A protein surface that mixes charged and hydrophobic side chains poses a difficult chemical problem: a binder must cover the nonpolar groups without burying charges or backbone amides that have no partner. The target here, a DUF982 domain-containing protein from Hyphomicrobiales, presented such a mixture across its strands, helices and loops. The binder was an antibody Fv.

Target sequence: MNDRLWSEAVIIEAPGRQLRVESTRDAEICLRRYWPLKDGRALNLAREACQRALSGSASPDSARRAFVEAAREAEFEIRSWS

Starting Fv: VH: QVQLQESGPGLVKPSETLSLTCTVSGGSISSSNYLWGWIRQPPGKGLEWIGSINHRGSTNYNPSLKSRVTISVDTSKNQFSLKMNSMTAADTAVYYCARYGILVTFSSNKASPTEADYWGQGTLVTVSS VL: QSALTQPPSVSGAPGQRVAISCTGSSANIGAGDGVHWYQQLPRTAPKLLIYGNNKRASGVPDRFSGSQSGTSASLVITGLQPEDEADYFCQSLDFSTDAAVFGTGTKVTVL

Computed backbone of the complex, before any changes:
């Protein structure tokens, strides 16, 4: 019940598209179903951070930060605004 | 290197339909990575986005023009087209085609235009009363 | 749907710095897609200059830079050159209409 819109979305730039991710649930699905890497330290940390945030044992902000690091590990360009 | 070229009549009578075609070369319109858009610029004025289409024919239109605009795609010819009904003098403008990047919002799977990185040279369309 | 607001004109002498503002709303610039900038030289098509707030398109000199804060964006030209005399347009996605929206345009004059 802790899947709320992040206060700041993450826009990742992949070959051929830009993807706007706005919540921990969306990030979890991206990391599970649509991720270009099968393994990686930041990927594993982000999957865990998303699961903890969705269960309510961690903040959505911690999941967002971990997702950004997983995207950098996968060599995506991150586009965000201030 | 991608190039876009507009073609069509430069003169349209009032109340008639404008029909323009954009031919894409040096790249494929079938790519899922891009949207294909139309923009216009009245002489001496600013730019107005008309609409865009993806490779499968899904369209998105400027709400102020939506009732009179149809954009279509022909992937076998590497072309996309604009039809605009009920032309008036206010529709006199240079019409550009352009290639847009795509932003997908994950939750809705909606594809939206981002930056226009390649533009055609433009074609002046005059609506003569 | 309203255009993004830009000053009609700015001017500067060669070598000077000019800044062009682009003001929108929470539904467009403030929603975070990124602001894009185009240069339109006289009698030519617009050319992409800056995308995603601050990234320069290929071949664009580093004297051009962009930024975004809140519901506004800015294009800055340092070391102004005579060839920079052109019209400049910002663009954002409007999330309420899912439409690309251009700014009103700014003419840069080099004195």
């Amino acid at each position: 019940m802790n899947d709320r819109l992040w206060s700041e979305a993450v826009i990742i730039e992949a070959p051929g598209r830009q993807l706007r991710v706005e919540s921990t649930r969306d990030a979890e699905i991206c990391l599970r179903r649509y991720w270009p890497l099968k393994d990686g330290r930041a990927l594993n940390l982000a999957r865990e951070a998303c699961q903890r945030a969705l269960s309510g044992s961690a903040s959505p902000d911690s999941a967002r930060r971990a997702f950004v690091e997983a995207a950098r590990e996968a060599e995506f360009e991150i586009r965000s605004w201030s | 290197q991608v190039q876009l070229q507009e073609s069509g009549p430069g003169l349209v009578k009032p109340s008639e339909t404008l029909s323009l075609t954009c031919t894409v070369s040096g790249g494929s319109i079938s790519s899922s990575n891009y949207l294909w858009g139309w923009i216009r610029q009245p002489p001496g004025k600013g730019l107005e986005w008309i609409g865009s289409i993806n490779h499968r024919g899904s369209t998105n239109y400027n709400p102020s023009l939506k009732s009179r605009v149809t954009i279509s795609v022909d992937t076998s010819k590497n072309q996309f087209s604009l039809k605009m009904n009920s032309m008036t003098a206010a529709d006199t403008a240079v019409y550009y085609c352009a290639r847009y990047g795509i932003l997908v919002t994950f939750s809705s799977n909606k594809a939206s235009p981002t930056e226009a990185d390649y533009w055609g040279q433009g074609t002046l369309v005059t609506v003569s009363s | 749907q309203s255009a993004l607001t830009q000053p009609p004109s700015v001017s500067g002498a060669p070598g000077q710095r000019v800044a062009i503002s682009c003001t929108g709303s929470s539904a467009n610039i403030g929603a975070g897609d990124g602001v894009h900038w185009y240069q339109q030289l006289p009698r030519t098509a617009p050319k992409l200059l800056i995308y995603g707030n601050n990234k320069r398109a290929s071949g664009v000199p580093d004297r051009f830079s962009g930024s975004q804060s809140g519901t506004s964006a800015s294009l800055v030209i340092t070391g102004l050159q005579p060839e920079d005399e052109a019209d400049y347009f910002c663009q954002s996605l409007d999330f309420s209409t899912d439409a690309a929206v251009f700014g009103t345009g700014t003419k840069v004059t080099v004195l």

All structures and outcomes were computed, and none was measured in the laboratory. Antibody residues are marked HC (heavy chain) or LC (light chain) and numbered sequentially along each chain; unmarked residues belong to the target. Each design was compared with the parent sequence, meaning the best one up to that point. The first parent was the starting Fv, which could not be placed reliably on the target.

Design 1 combined HC p.Val104Glu and HC p.Ser107Lys in CDR-H3, where neither original residue had assignable contacts. The pair was predicted to destabilize the complex. Adding these opposite charges left the binding mode unresolved, so no structural reason could be given.

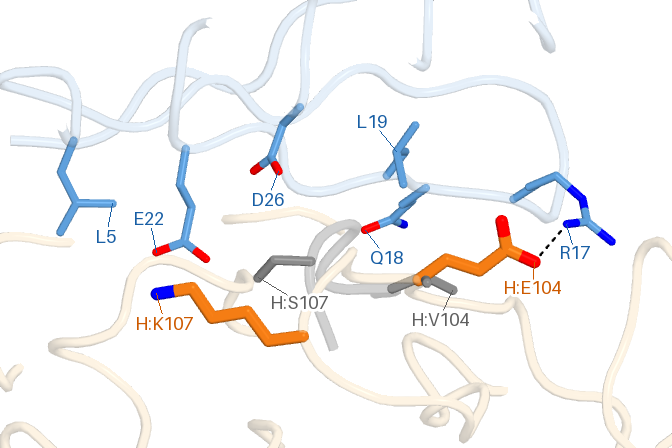
HC p.Val104Glu and HC p.Ser107Lys with Leu5, Arg17, Leu19 and Asp26, showing old side chains in gray, new ones in orange and target residues in blue. Here and below, any dashes link polar atoms that lie close in one sampled model; the text goes by what most predictions agree on, which may be fewer bonds.

Design 2 joined the same two substitutions to LC p.Ala31Gly in CDR-L1, another position without known partners. The result was a predicted loss. Removing the methyl group probably made the loop more flexible, but no dependable placement emerged.

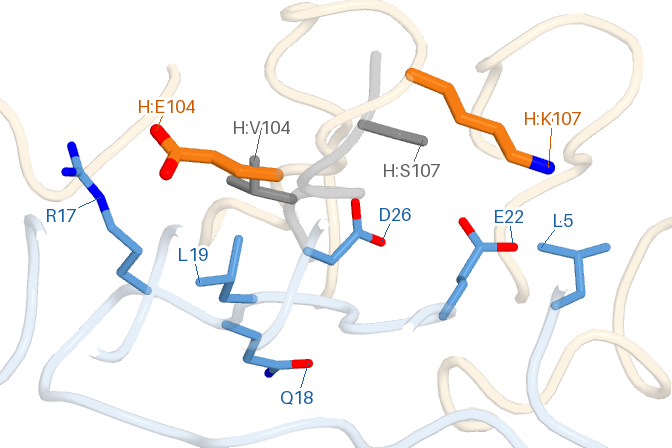
HC p.Val104Glu and HC p.Ser107Lys in design 2, with Leu5, Arg17, Gln18 and Asp26.

Design 3 carried HC p.Val104Glu, HC p.Ser107Lys and HC p.Ala111Tyr, all at CDR-H3 positions with undefined contacts. Together they were predicted to destabilize the complex. Even with the added aromatic ring, the Fv's position remained uncertain.

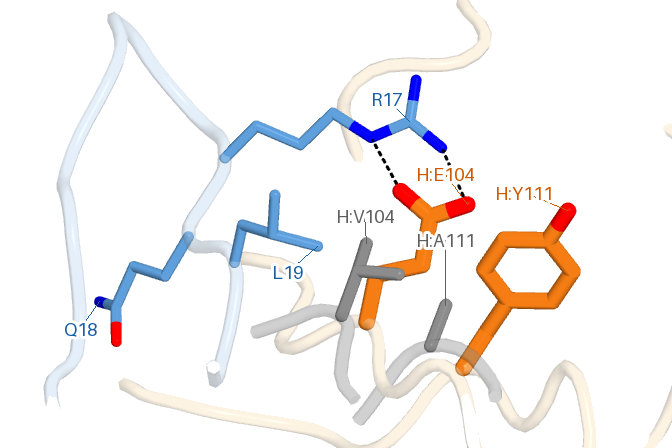
HC p.Val104Glu and HC p.Ala111Tyr with Arg17, Gln18 and Leu19.

Design 4 introduced HC p.Thr105Tyr and HC p.Phe106Tyr in CDR-H3 and LC p.Phe95Gln in CDR-L3, replacing residues with no established partners. A predicted loss followed. Both phenylalanines had become more polar, but without a credible interface the cause could not be traced.

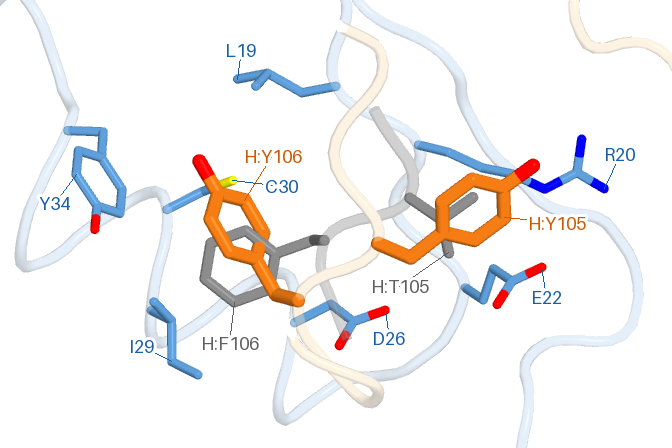
HC p.Phe106Tyr and HC p.Thr105Tyr with Arg20, Asp26, Ile29, Cys30 and Tyr34.

Design 5 altered each light-chain CDR, through LC p.Gly30Ser, LC p.Lys55Ala and LC p.Phe95Leu; the original contacts were again unknown. The combination was predicted to destabilize the complex. It removed a glycine, a positive charge and an aromatic ring at once, and the unresolved model could not separate their effects.

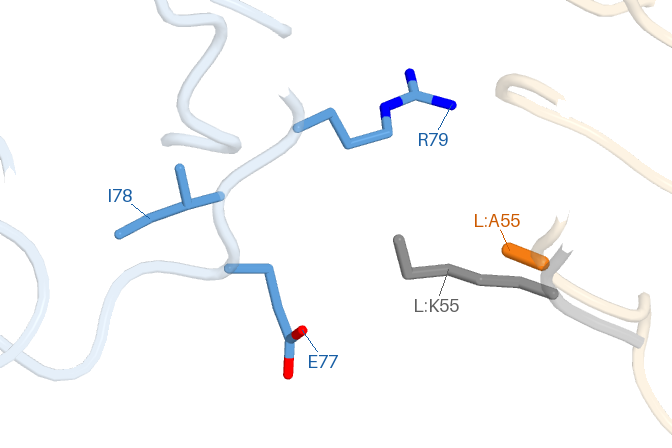
LC p.Lys55Ala with Glu77, Ile78 and Arg79.

Design 6 paired HC p.Thr114Arg in CDR-H3 with LC p.Ala31Val, enlarging two residues whose surroundings were undefined. This gave a predicted loss. Neither new side chain could be assigned a partner, and the starting Fv remained the parent.

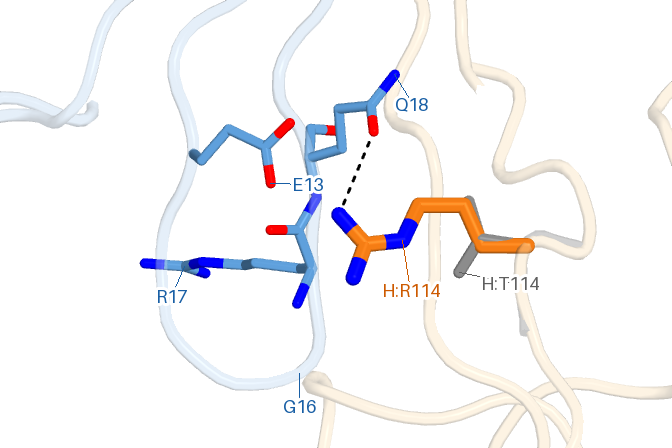
HC p.Thr114Arg in superposed models, with Glu13, Gly16, Arg17 and Gln18.

Design 7 combined HC p.Val104Glu and HC p.Ser107Lys with LC p.Asp33Ser in CDR-L1, none of the old residues having defined contacts. It was predicted to stabilize the complex and became the parent sequence. A well-defined interface now appeared. HC Glu104 packed against Arg17, formed a salt bridge with it, and paired its backbone with those of Gln18 and Arg20, as a neighboring β-strand would. HC Lys107 only grazed Leu5 and Glu22, while LC Ser33 made a backbone hydrogen bond to Arg79.

Because design 1 differed only at LC position 33, the serine made the difference in this background, although it was never tested without the HC pair. A small neutral residue may have been easier to bury than aspartate. Charge attraction did not explain the result, since arginine would ordinarily favor an acidic neighbor.

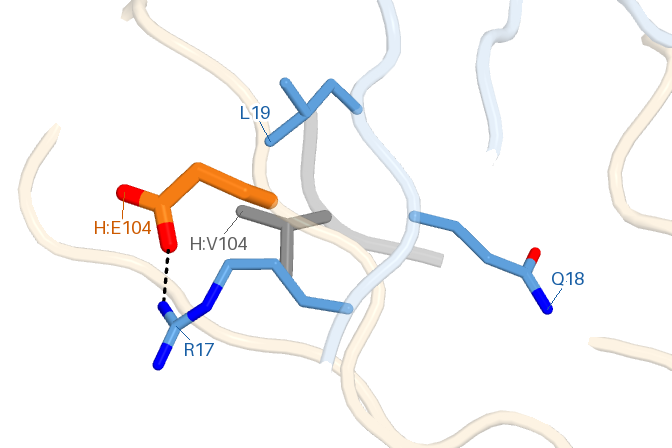
HC p.Val104Glu with Arg17, Gln18 and Leu19.

Design 8 comprised HC p.Ser32Glu in CDR-H1, HC p.Glu104Pro and LC p.Gly32Tyr. In the parent, HC Ser32 and LC Gly32 made backbone hydrogen bonds to Arg17 and Arg79, respectively, and HC Glu104 supplied the salt bridge and strand pairing. The outcome was a large predicted loss. The Fv no longer had a reliable position. Proline lacks both a charge and an amide hydrogen, so it plausibly disrupted both roles of HC Glu104, but either accompanying substitution could have contributed.

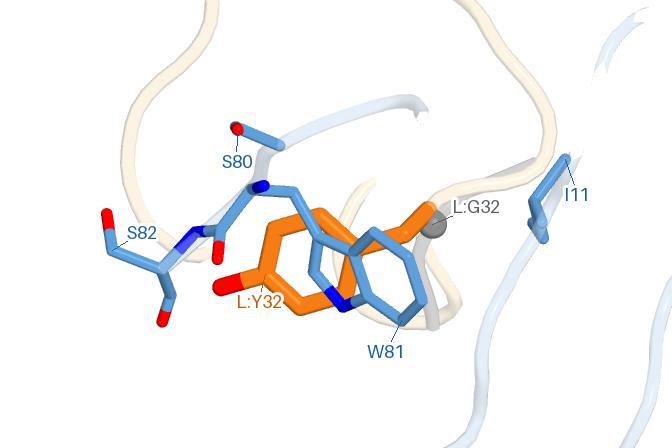
LC p.Gly32Tyr in superposed models, with Ile11, Ser80, Trp81 and Ser82.

Design 9 contained only HC p.Phe106Ile. The phenylalanine had rested against Val21, Tyr34 and the helical residues Asp26, Ile29 and Cys30. The substitution was predicted to stabilize the complex greatly and was carried forward. HC Ile106 gave up Val21 and Tyr34, kept the helix contacts and added backbone pairing with Arg20. Nearby, HC Leu103 gained packing against Arg20, and HC Lys107 gained a salt bridge with Asp3 and packing against Leu5. Contacts from HC Thr114 to Gln18 and from LC Ala31 to Arg20 disappeared. The compact, β-branched isoleucine, which favors an extended backbone, probably let CDR-H3 lie closer along the target strand while still covering the helix.

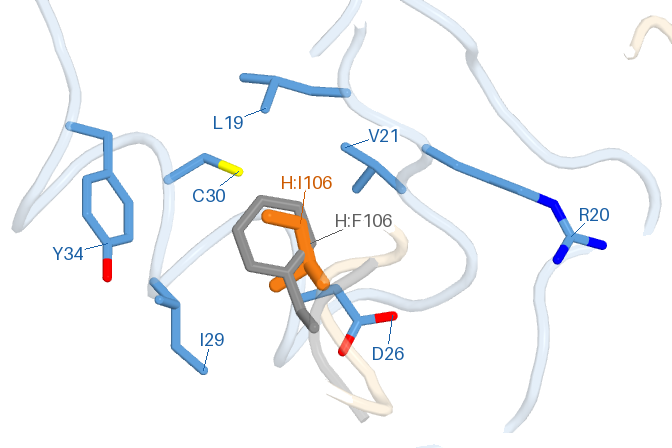
HC p.Phe106Ile with Arg20, Val21, Asp26, Ile29, Cys30 and Tyr34.

Design 10 tested LC p.Gly30Tyr, at a glycine that made a backbone hydrogen bond to Trp81. The predicted loss was large. No trustworthy binding mode remained. CDR-L1 may have needed a backbone conformation accessible mainly to glycine, or may have lacked room for the ring.

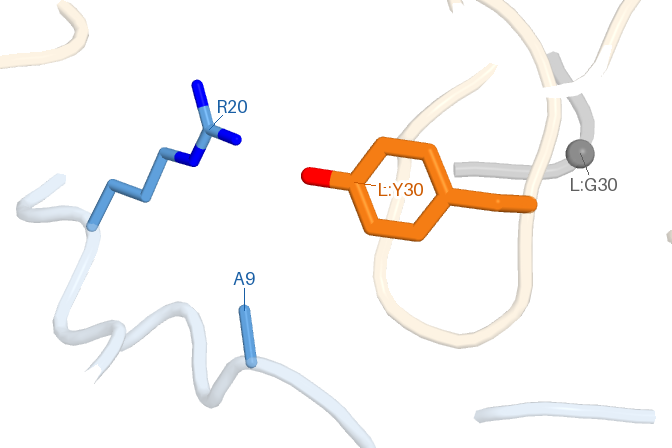
LC p.Gly30Tyr with Ala9 and Arg20.

Design 11 made the isomeric substitution HC p.Ile106Leu, at the residue that paired with the Arg20 backbone and packed against Asp26, Ile29 and Cys30. It was predicted to destabilize the complex severely. HC Leu106 retained the helix contacts and reached Leu19, but the pairing with Arg20 was gone, and HC Lys107 lost its interactions with Asp3, Leu5 and Ser23. New contacts from HC Glu104 to Arg17 and LC Ala31 to Arg20 did not compensate. Leucine, like phenylalanine, lacks a β-branch, and neither made the backbone pairing. This suggested that shape mattered here beyond hydrophobicity.

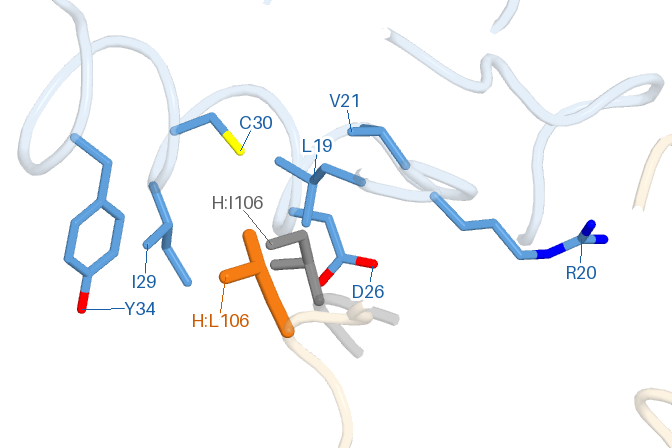
HC p.Ile106Leu with Leu19, Arg20, Asp26, Ile29 and Cys30.

Design 12 coupled HC p.Thr105Asn with LC p.Gly32Asp. The threonine had only brushed Arg20 and Glu22, whereas the glycine made a backbone hydrogen bond to Arg79. A large predicted loss resulted. The interface could no longer be modelled with confidence. Asparagine may have suited the extended CDR-H3 less well than β-branched threonine, or aspartate may have crowded CDR-L1; the two effects were not separated.

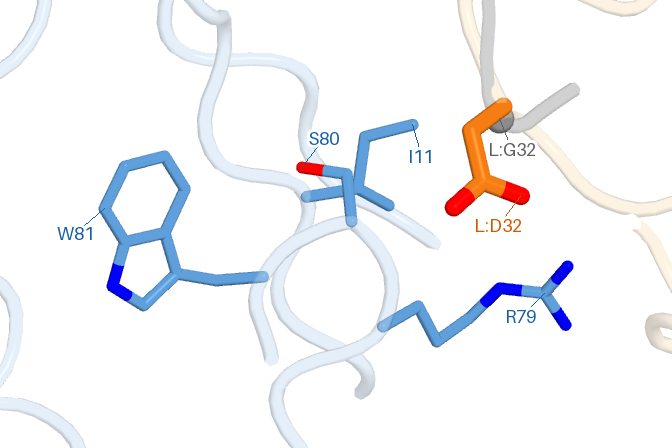
LC p.Gly32Asp with Ile11, Arg79, Ser80 and Trp81.

Design 13 introduced HC p.Asn54Ser in CDR-H2 and HC p.Ala111Tyr, replacing residues that made no persistent contact with the target. The pair produced a predicted gain and became the parent sequence. HC Tyr111 hydrogen-bonded to Arg17, while HC Ser54 still had no steady partner. HC Asn33 gained packing against Gly16, and HC Glu104 against Arg17 and Leu19. The tyrosine's longer reach offered a plausible explanation, although an indirect effect of the serine could not be excluded. The same tyrosine had accompanied a predicted loss in design 3, so any benefit probably depended on an already organized interface.

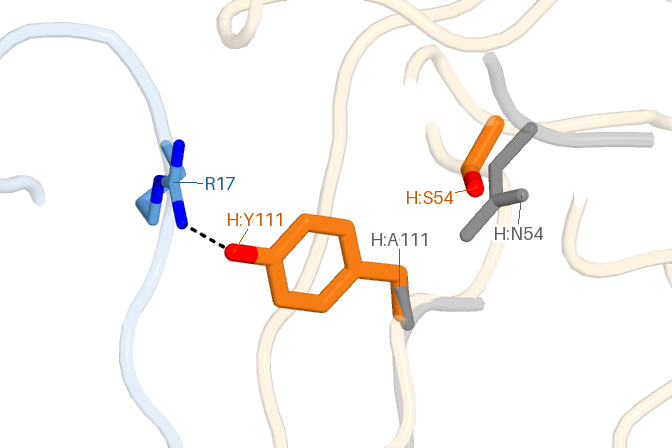
HC p.Ala111Tyr and HC p.Asn54Ser with Arg17.

Design 14 combined HC p.Glu104Ile, LC p.Gly32Arg and LC p.Phe95Ile. HC Glu104 had engaged the strand from Arg17 to Arg20, LC Gly32 had hydrogen-bonded to Arg79, and LC Phe95 had packed against Arg20. These substitutions were predicted to destabilize the complex. HC Ile104 preserved the backbone pairing and packed against Leu19 and Tyr34, but could not form the salt bridge. LC Arg32 made only glancing contact with Glu8, Ile11 and Arg20, and LC Ile95 lost hold of the target. LC Ala31 gained a hydrogen bond to Arg20, but HC Ile102 and HC Tyr111 released Arg17, and LC Gly30 released Trp81. Poorer engagement of the target's arginines was a likely cause, though no single substitution could be blamed.

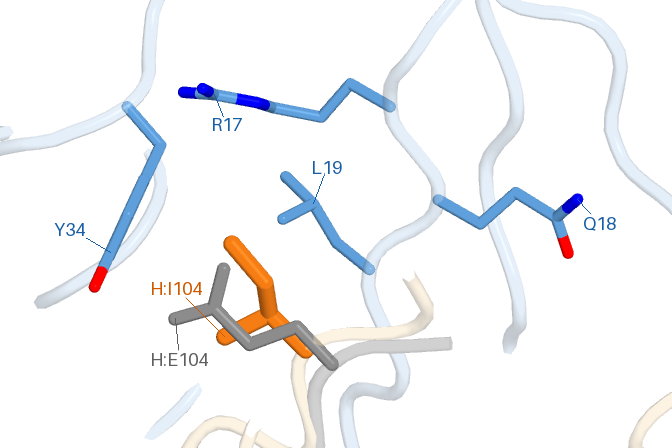
HC p.Glu104Ile with Arg17, Gln18, Leu19 and Tyr34.

Design 15 tested LC p.Ala31Val alone, where the alanine lay in light contact with Ile11 and Trp81. The outcome was a predicted loss. LC Val31 made a backbone hydrogen bond to Trp81, but LC Gly32 lost its bond to Arg79, and framework residue LC Gln68 no longer packed against Trp81. LC Lys55 also came close to the like-charged Arg79. The bulkier side chain probably shifted the light chain against the target's C-terminal segment.

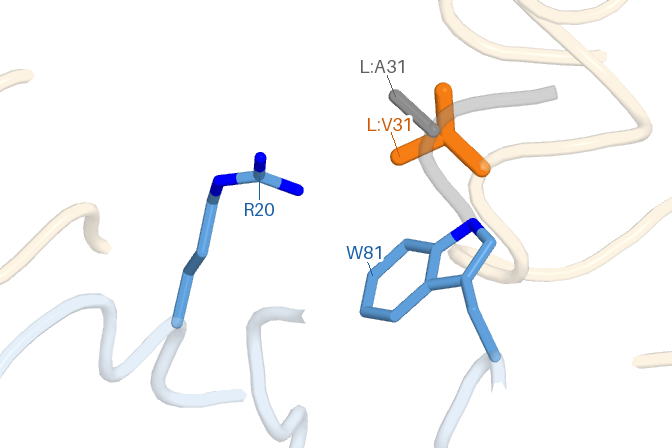
LC p.Ala31Val with Arg20 and Trp81.

Design 13 was the best overall, with a confidently modelled interface and a large predicted gain over the starting Fv. It carried HC p.Asn54Ser, HC p.Val104Glu, HC p.Phe106Ile, HC p.Ser107Lys, HC p.Ala111Tyr and LC p.Asp33Ser.

Final Fv: VH: QVQLQESGPGLVKPSETLSLTCTVSGGSISSSNYLWGWIRQPPGKGLEWIGSISHRGSTNYNPSLKSRVTISVDTSKNQFSLKMNSMTAADTAVYYCARYGILETIKSNKYSPTEADYWGQGTLVTVSS VL: QSALTQPPSVSGAPGQRVAISCTGSSANIGAGSGVHWYQQLPRTAPKLLIYGNNKRASGVPDRFSGSQSGTSASLVITGLQPEDEADYFCQSLDFSTDAAVFGTGTKVTVL

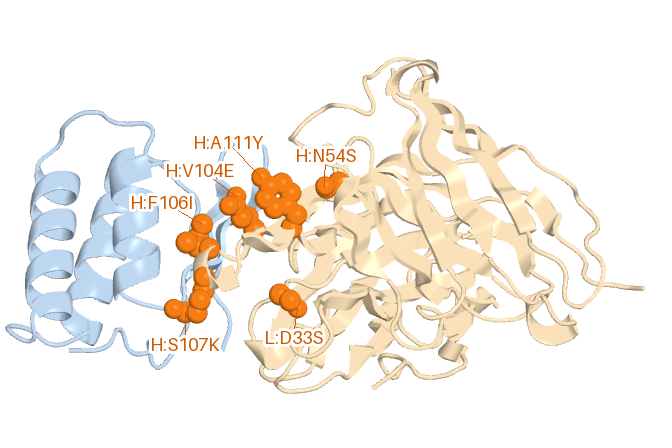
The final complex, with the target in pale blue, the Fv in pale orange and side chains differing from the start as orange spheres.

The predictions favored a binder that laid CDR-H3 along the target strand, with HC Ile102, HC Glu104 and HC Ile106 pairing with the backbone at Gln18 and Arg20. The clearest side-chain preference was for β-branched isoleucine at HC position 106, against Asp26, Ile29 and Cys30. Around this core, the best model matched Arg17 with an acid at HC position 104 and a hydrogen-bonding tyrosine at HC position 111, and covered Arg20 with hydrophobic HC Leu103 and LC Phe95. Lysines met the acidic patches, HC Lys107 at Asp3 and Asp26 and LC Lys55 at Glu13 and Glu77. These surrounding roles were inferred from contacts and combined substitutions.

Beside Arg79 and Trp81, the predictions favored small, neutral CDR-L1 residues, namely LC Gly30, LC Ala31, LC Gly32 and LC Ser33. They argued against added bulk in that loop, aspartate at LC position 33, leucine or phenylalanine at HC position 106 and, less conclusively, proline in the strand-pairing segment.